Nanobody swaps against a DUF7344 domain-containing protein

The nanobody covers a mostly helical, glutamate-rich surface on its target, a DUF7344 domain-containing protein from Natrialbaceae. All structures here are predictions, and every effect on binding is computed from their interfaces rather than measured.

Target sequence: MTDDGDGRDGPDCSPSPDGDRQARIDELLAALADVRRRYVLYYLRNEHQASLTETARQVAAWDCDRSPSAVRDETLEGVEIELYHVHLPMLEEADVLEYDERSEQLVFRDPPSLVECCLDQCLDGDLEE

Starting nanobody: QVQLQESGGGLVQAGDSLRLSCTTSGSISSFNALGWFRQAPGEEREFGASISRGGDPYYADSVKGRFTISRDNAKNTVYLQMNSLKAEDTAVYYCAAYERSGGSSGSLFPYWGQGTQVTVSS

Numbering runs sequentially along each chain and follows no antibody scheme. Each mutant is made from, and compared with, the working design, meaning the best binder so far.

Problem 1. Binder Y58, in CDR2, rests against target G78 and V79. What does Y58F do?

Solution. Computed binding stays about level, and the starting nanobody remains the working design. F58 lies against target E82 instead, and the tyrosine hydroxyl appears dispensable here.

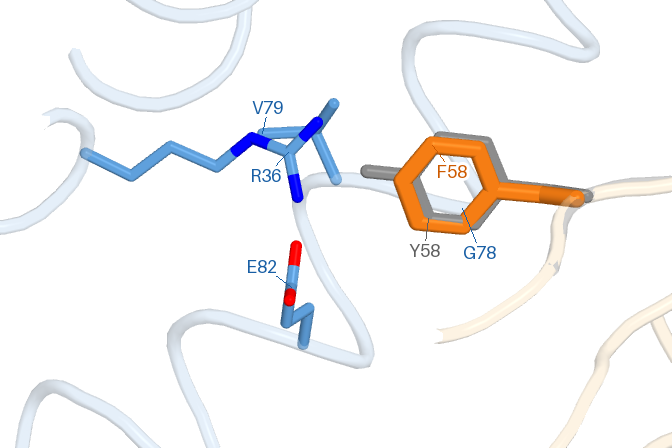
Y58F with target R36, G78, V79 and E82, showing the old side chain in gray, the new in orange and target residues in blue. Here and below, any dashes link polar atoms that lie close in one sampled model; some don't hold up in repeat predictions, and the text doesn't count them.

Problem 2. Binder L108, in CDR3, nestles against target E77, E80 and I81. How does L108Y fare?

Solution. The modelled interaction gets weaker, so leucine stays. The mutant cannot be placed reliably on the target, which leaves crowding by the larger ring as only a guess.

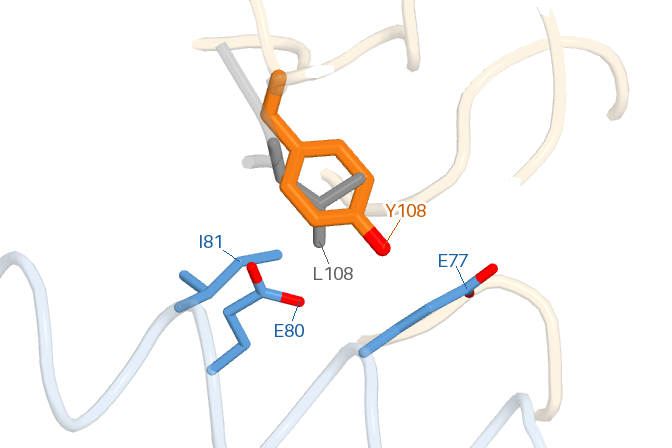
L108Y with target E77, E80 and I81.

Problem 3. Binder G106, in CDR3, only grazes target T53, E80 and E104. What follows from G106Q?

Solution. Predicted binding is essentially unchanged, and glycine is kept. Glutamine brushes the same residues just as lightly, so its side chain seems to find no useful partner.

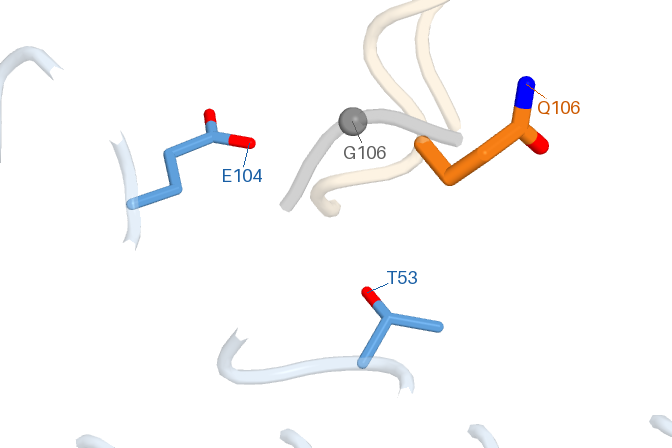
G106Q with target T53 and E104.

Problem 4. In CDR3, binder S107 hydrogen-bonds to target Y99 and meets target E104 through packing and a backbone hydrogen bond. Binder P110 has no consistent contact. What do S107A and P110L do together?

Solution. Computed binding goes down, and both swaps are dropped. No dependable pose emerges. Losing the serine hydroxyl or proline's restraint on the loop could be responsible, but the pair cannot be separated.

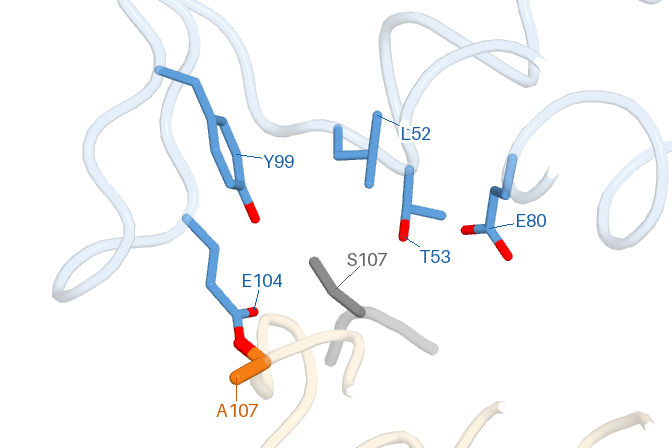
S107A with target T53, E80, Y99 and E104.

Problem 5. Binder D56, in CDR2, skims target E74, while binder S107 holds target Y99 and E104. What happens with D56E plus S107R?

Solution. The modelled interaction gets stronger, and both swaps enter the working design. E56 forms a salt bridge with target R72 and a hydrogen bond with T75, although it presses against the like-charged E74. R107 loses the bond to target Y99, keeps the E104 contacts and leans on Y84. Longer reach may help at either position, but neither swap can take the credit alone.

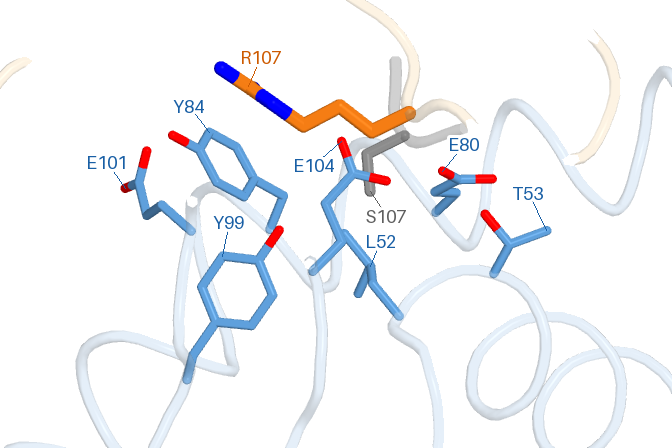
S107R with target Y84, Y99, E101 and E104.

Problem 6. Binder Y98, in CDR3, sits against target I81 and hydrogen-bonds to H85. What is the effect of Y98R?

Solution. Computed binding goes down sharply, so tyrosine remains. There is no trustworthy pose to inspect, but a flexible, charged side chain plausibly suits the nonpolar target I81 less well than a ring does.

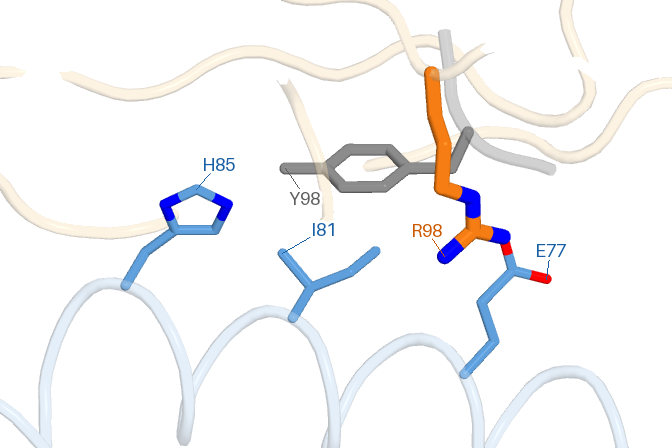
Y98R with target E77, I81 and H85.

Problem 7. Binder Y58 now covers target G78, V79 and E82, with a hydrogen bond to E82. Binder Y98 still meets target I81 and H85. How do Y58L and Y98V fare together?

Solution. The modelled interaction gets much weaker, and neither swap is kept. The mutant's placement is uncertain. Smaller aliphatic side chains may fail to replace the broad faces of the rings, though either swap could account for the loss.

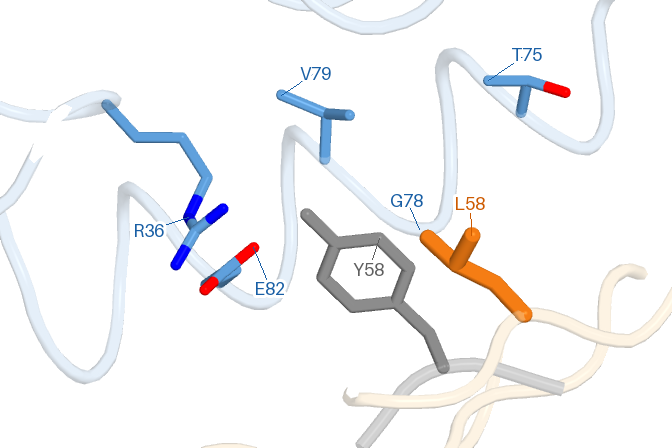
Y58L with target G78, V79 and E82.

Problem 8. Binder L108 still lies against target E77, E80 and I81. What does L108V do?

Solution. Predicted binding goes down, and leucine is retained. V108 makes no lasting contact and the binder shifts. Its framework F47 moves from target E82 to H85, and its S52 stops packing against target E74. Valine is probably too short to fill leucine's place.

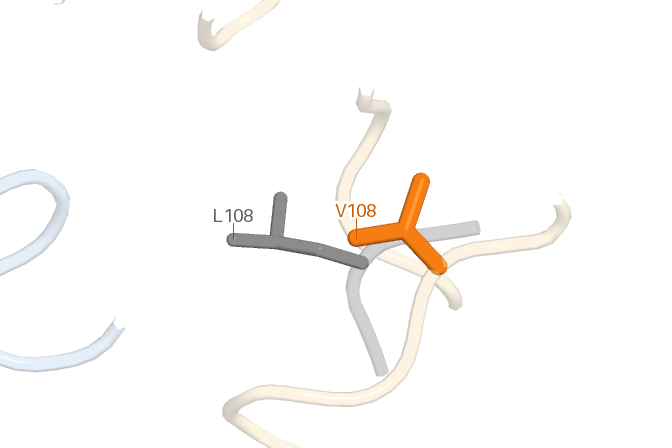
L108V with the old binder overlaid on the new pose and no target residue near enough to draw.

Problem 9. Binder Y98 has its ring against target I81 and a hydrogen bond to H85. What comes of Y98W?

Solution. Computed binding goes up, and W98 joins the working design. It preserves both contacts and also packs against target H85. That added packing likely outweighs the packing lost between binder F47 and target E82, and between binder E56 and target E74.

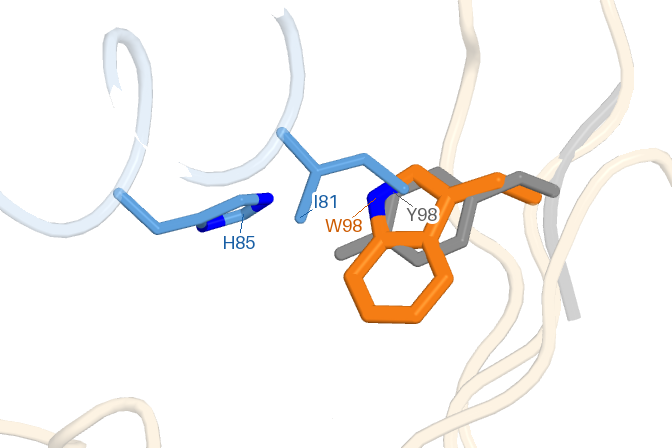
Y98W with target I81 and H85.

Problem 10. With E56, W98 and R107 in the binder, its L108 still touches target E77, E80 and I81. How does L108Y behave in this setting?

Solution. A much weaker modelled interaction results, and the swap is discarded. Y108 merely brushes target E80 and Y84, while binder S52 and G54 lose their hydrogen bonds to target E74. The rigid ring seems to fit poorly enough to disturb CDR2 as well.

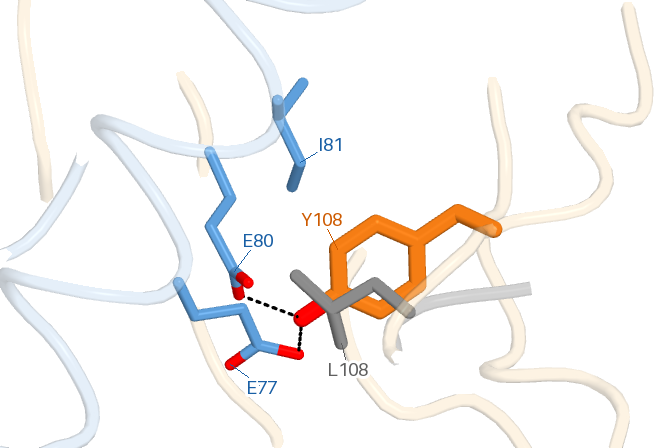
L108Y beside target E77, E80 and I81.

Problem 11. Binder Y58 currently rests on target E82 and hydrogen-bonds to it. What does Y58W change?

Solution. The modelled interaction gets stronger, so W58 is carried forward. It spreads across target G78, V79 and E82, probably because a broad ring suits the open patch that glycine leaves on a helix. Elsewhere, binder G106 gains a backbone hydrogen bond to target T53, and binder D61 is no longer near the like-charged target D34.

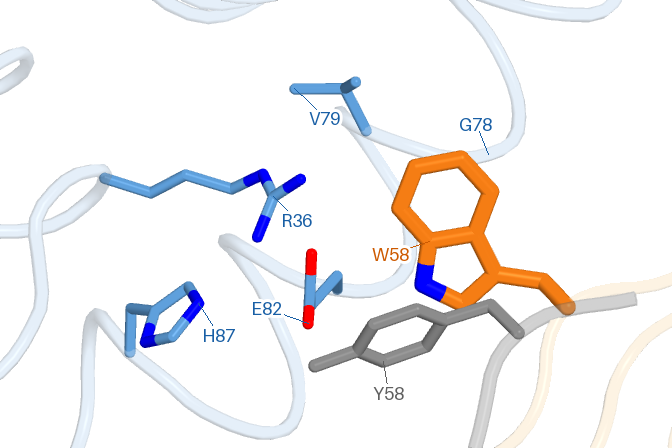
Y58W with target R36, G78, V79 and E82.

Problem 12. Binder R100, in CDR3, has a hydrogen bond to target T53 and a salt bridge to E80. What happens with R100K?

Solution. Computed binding goes down, leaving arginine in place. K100 loses both links and only grazes target E77. Binder G106 also lets go of target T53, and binder L108 stops packing against target E80. Charge alone seems insufficient without arginine's reach and spread of hydrogen-bond donors.

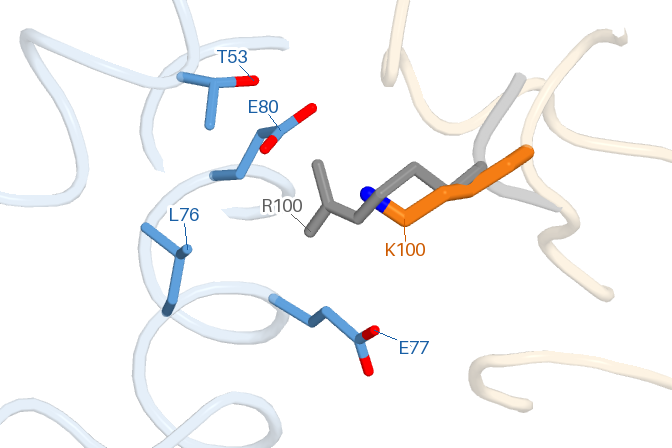
R100K with target T53, E77 and E80.

Problem 13. Binder L108 contacts target E77, E80 and I81, now with a backbone hydrogen bond to E80. How does L108K fare?

Solution. Predicted binding goes down steeply, and leucine stays. K108 lies against target Y84 in a shifted pose. Binder E56 gains contacts with target E74 and T75, but binder R107 loses a salt bridge to target E101. Despite the nearby acids, this spot appears to need a nonpolar side chain of leucine's shape.

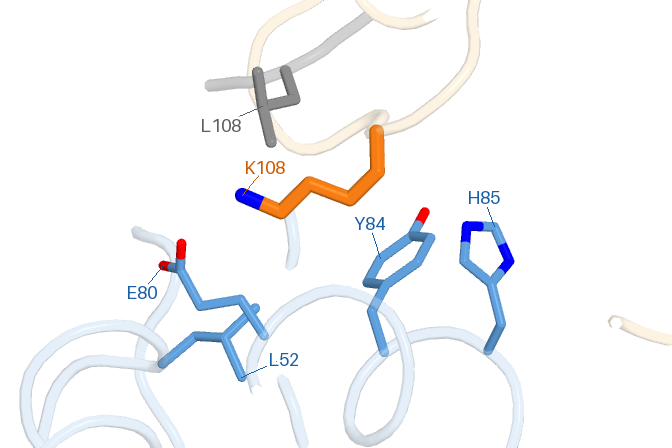
L108K with target L52, E80, Y84 and H85, the old binder overlaid on the new pose.

Problem 14. Binder G54, in CDR2, makes a backbone hydrogen bond to target E74. Binder W98 packs against target I81 and H85 and hydrogen-bonds to the latter. What do G54S and W98Y do together?

Solution. The pair makes the modelled interaction weaker and is set aside. S54 adds a hydrogen bond to target E74, but binder S52 loses its own. Y98 keeps the bond to target H85 while losing the packing there. Undoing the earlier gain at 98 is a plausible cause, though G54S is untested alone.

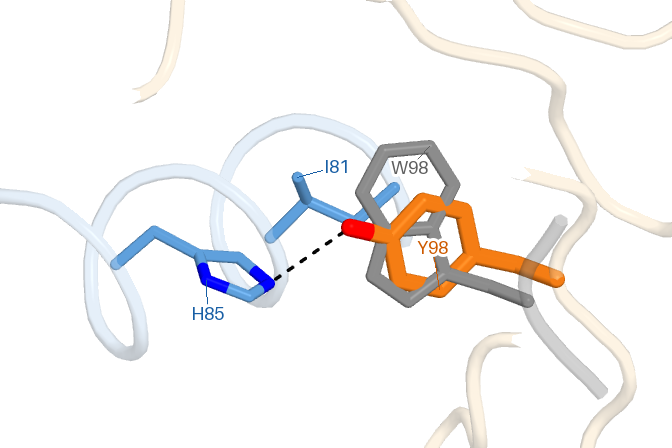
W98Y with target I81 and H85.

Problem 15. Binder W98 still lies against target I81 and H85, hydrogen-bonded to H85. What is the effect of W98F?

Solution. Computed binding goes up, and F98 is adopted. It packs against both residues without the hydrogen bond. In the binder framework, F37 gains contact with target I81 and V86, and F47 with target E82, although binder N32 releases target E77. The smaller, nonpolar ring may let the framework settle closer while retaining the H85 packing that tyrosine lacks.

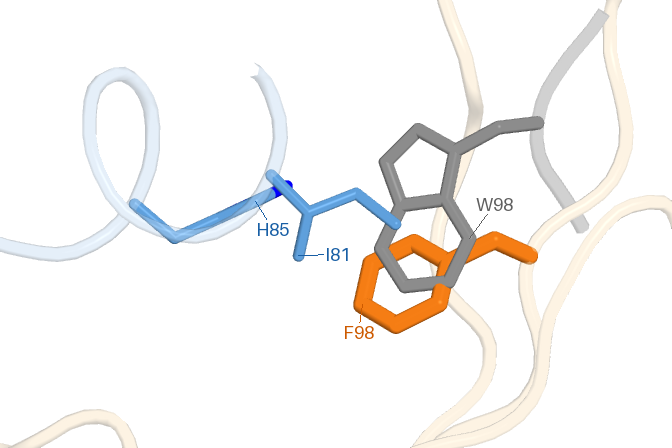
W98F with target I81 and H85.

This mutant is the best design overall. It carries D56E, Y58W, Y98F and S107R, its interface is confidently predicted, and its modelled interaction is far stronger than that of the starting nanobody.

Final sequence: QVQLQESGGGLVQAGDSLRLSCTTSGSISSFNALGWFRQAPGEEREFGASISRGGEPWYADSVKGRFTISRDNAKNTVYLQMNSLKAEDTAVYYCAAFERSGGSSGRLFPYWGQGTQVTVSS

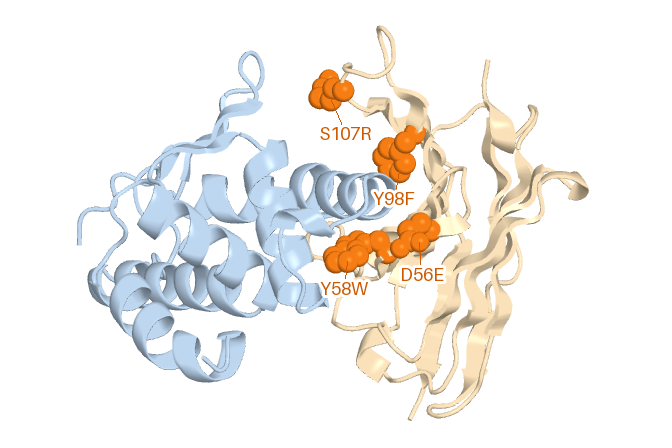
The final complex, with the target in pale blue, the binder in pale orange and side chains that differ from the start as orange spheres.

The predictions favor a binder that covers the helical surface around target I81 and H85 with nonpolar side chains. Phenylalanine does best of those tried at binder position 98, supported by framework F37 and F47. Position 58 favors tryptophan spread over target G78 and V79, and position 108 favors leucine against target E77 and I81.

Around that core, the predictions favor long, charged side chains. Binder R100 pairs with a target glutamate, E77 in the final model. Binder E56 reaches target R72 and T75, and binder R107 meets target Y84, though their benefit is seen only together. The models argue against lysine at 100, arginine at 98, and valine, tyrosine or lysine at 108, as well as removing the rings at 58 and 98 at once. Even on this acidic surface, they disfavor trading a well-packed core side chain for a positive charge.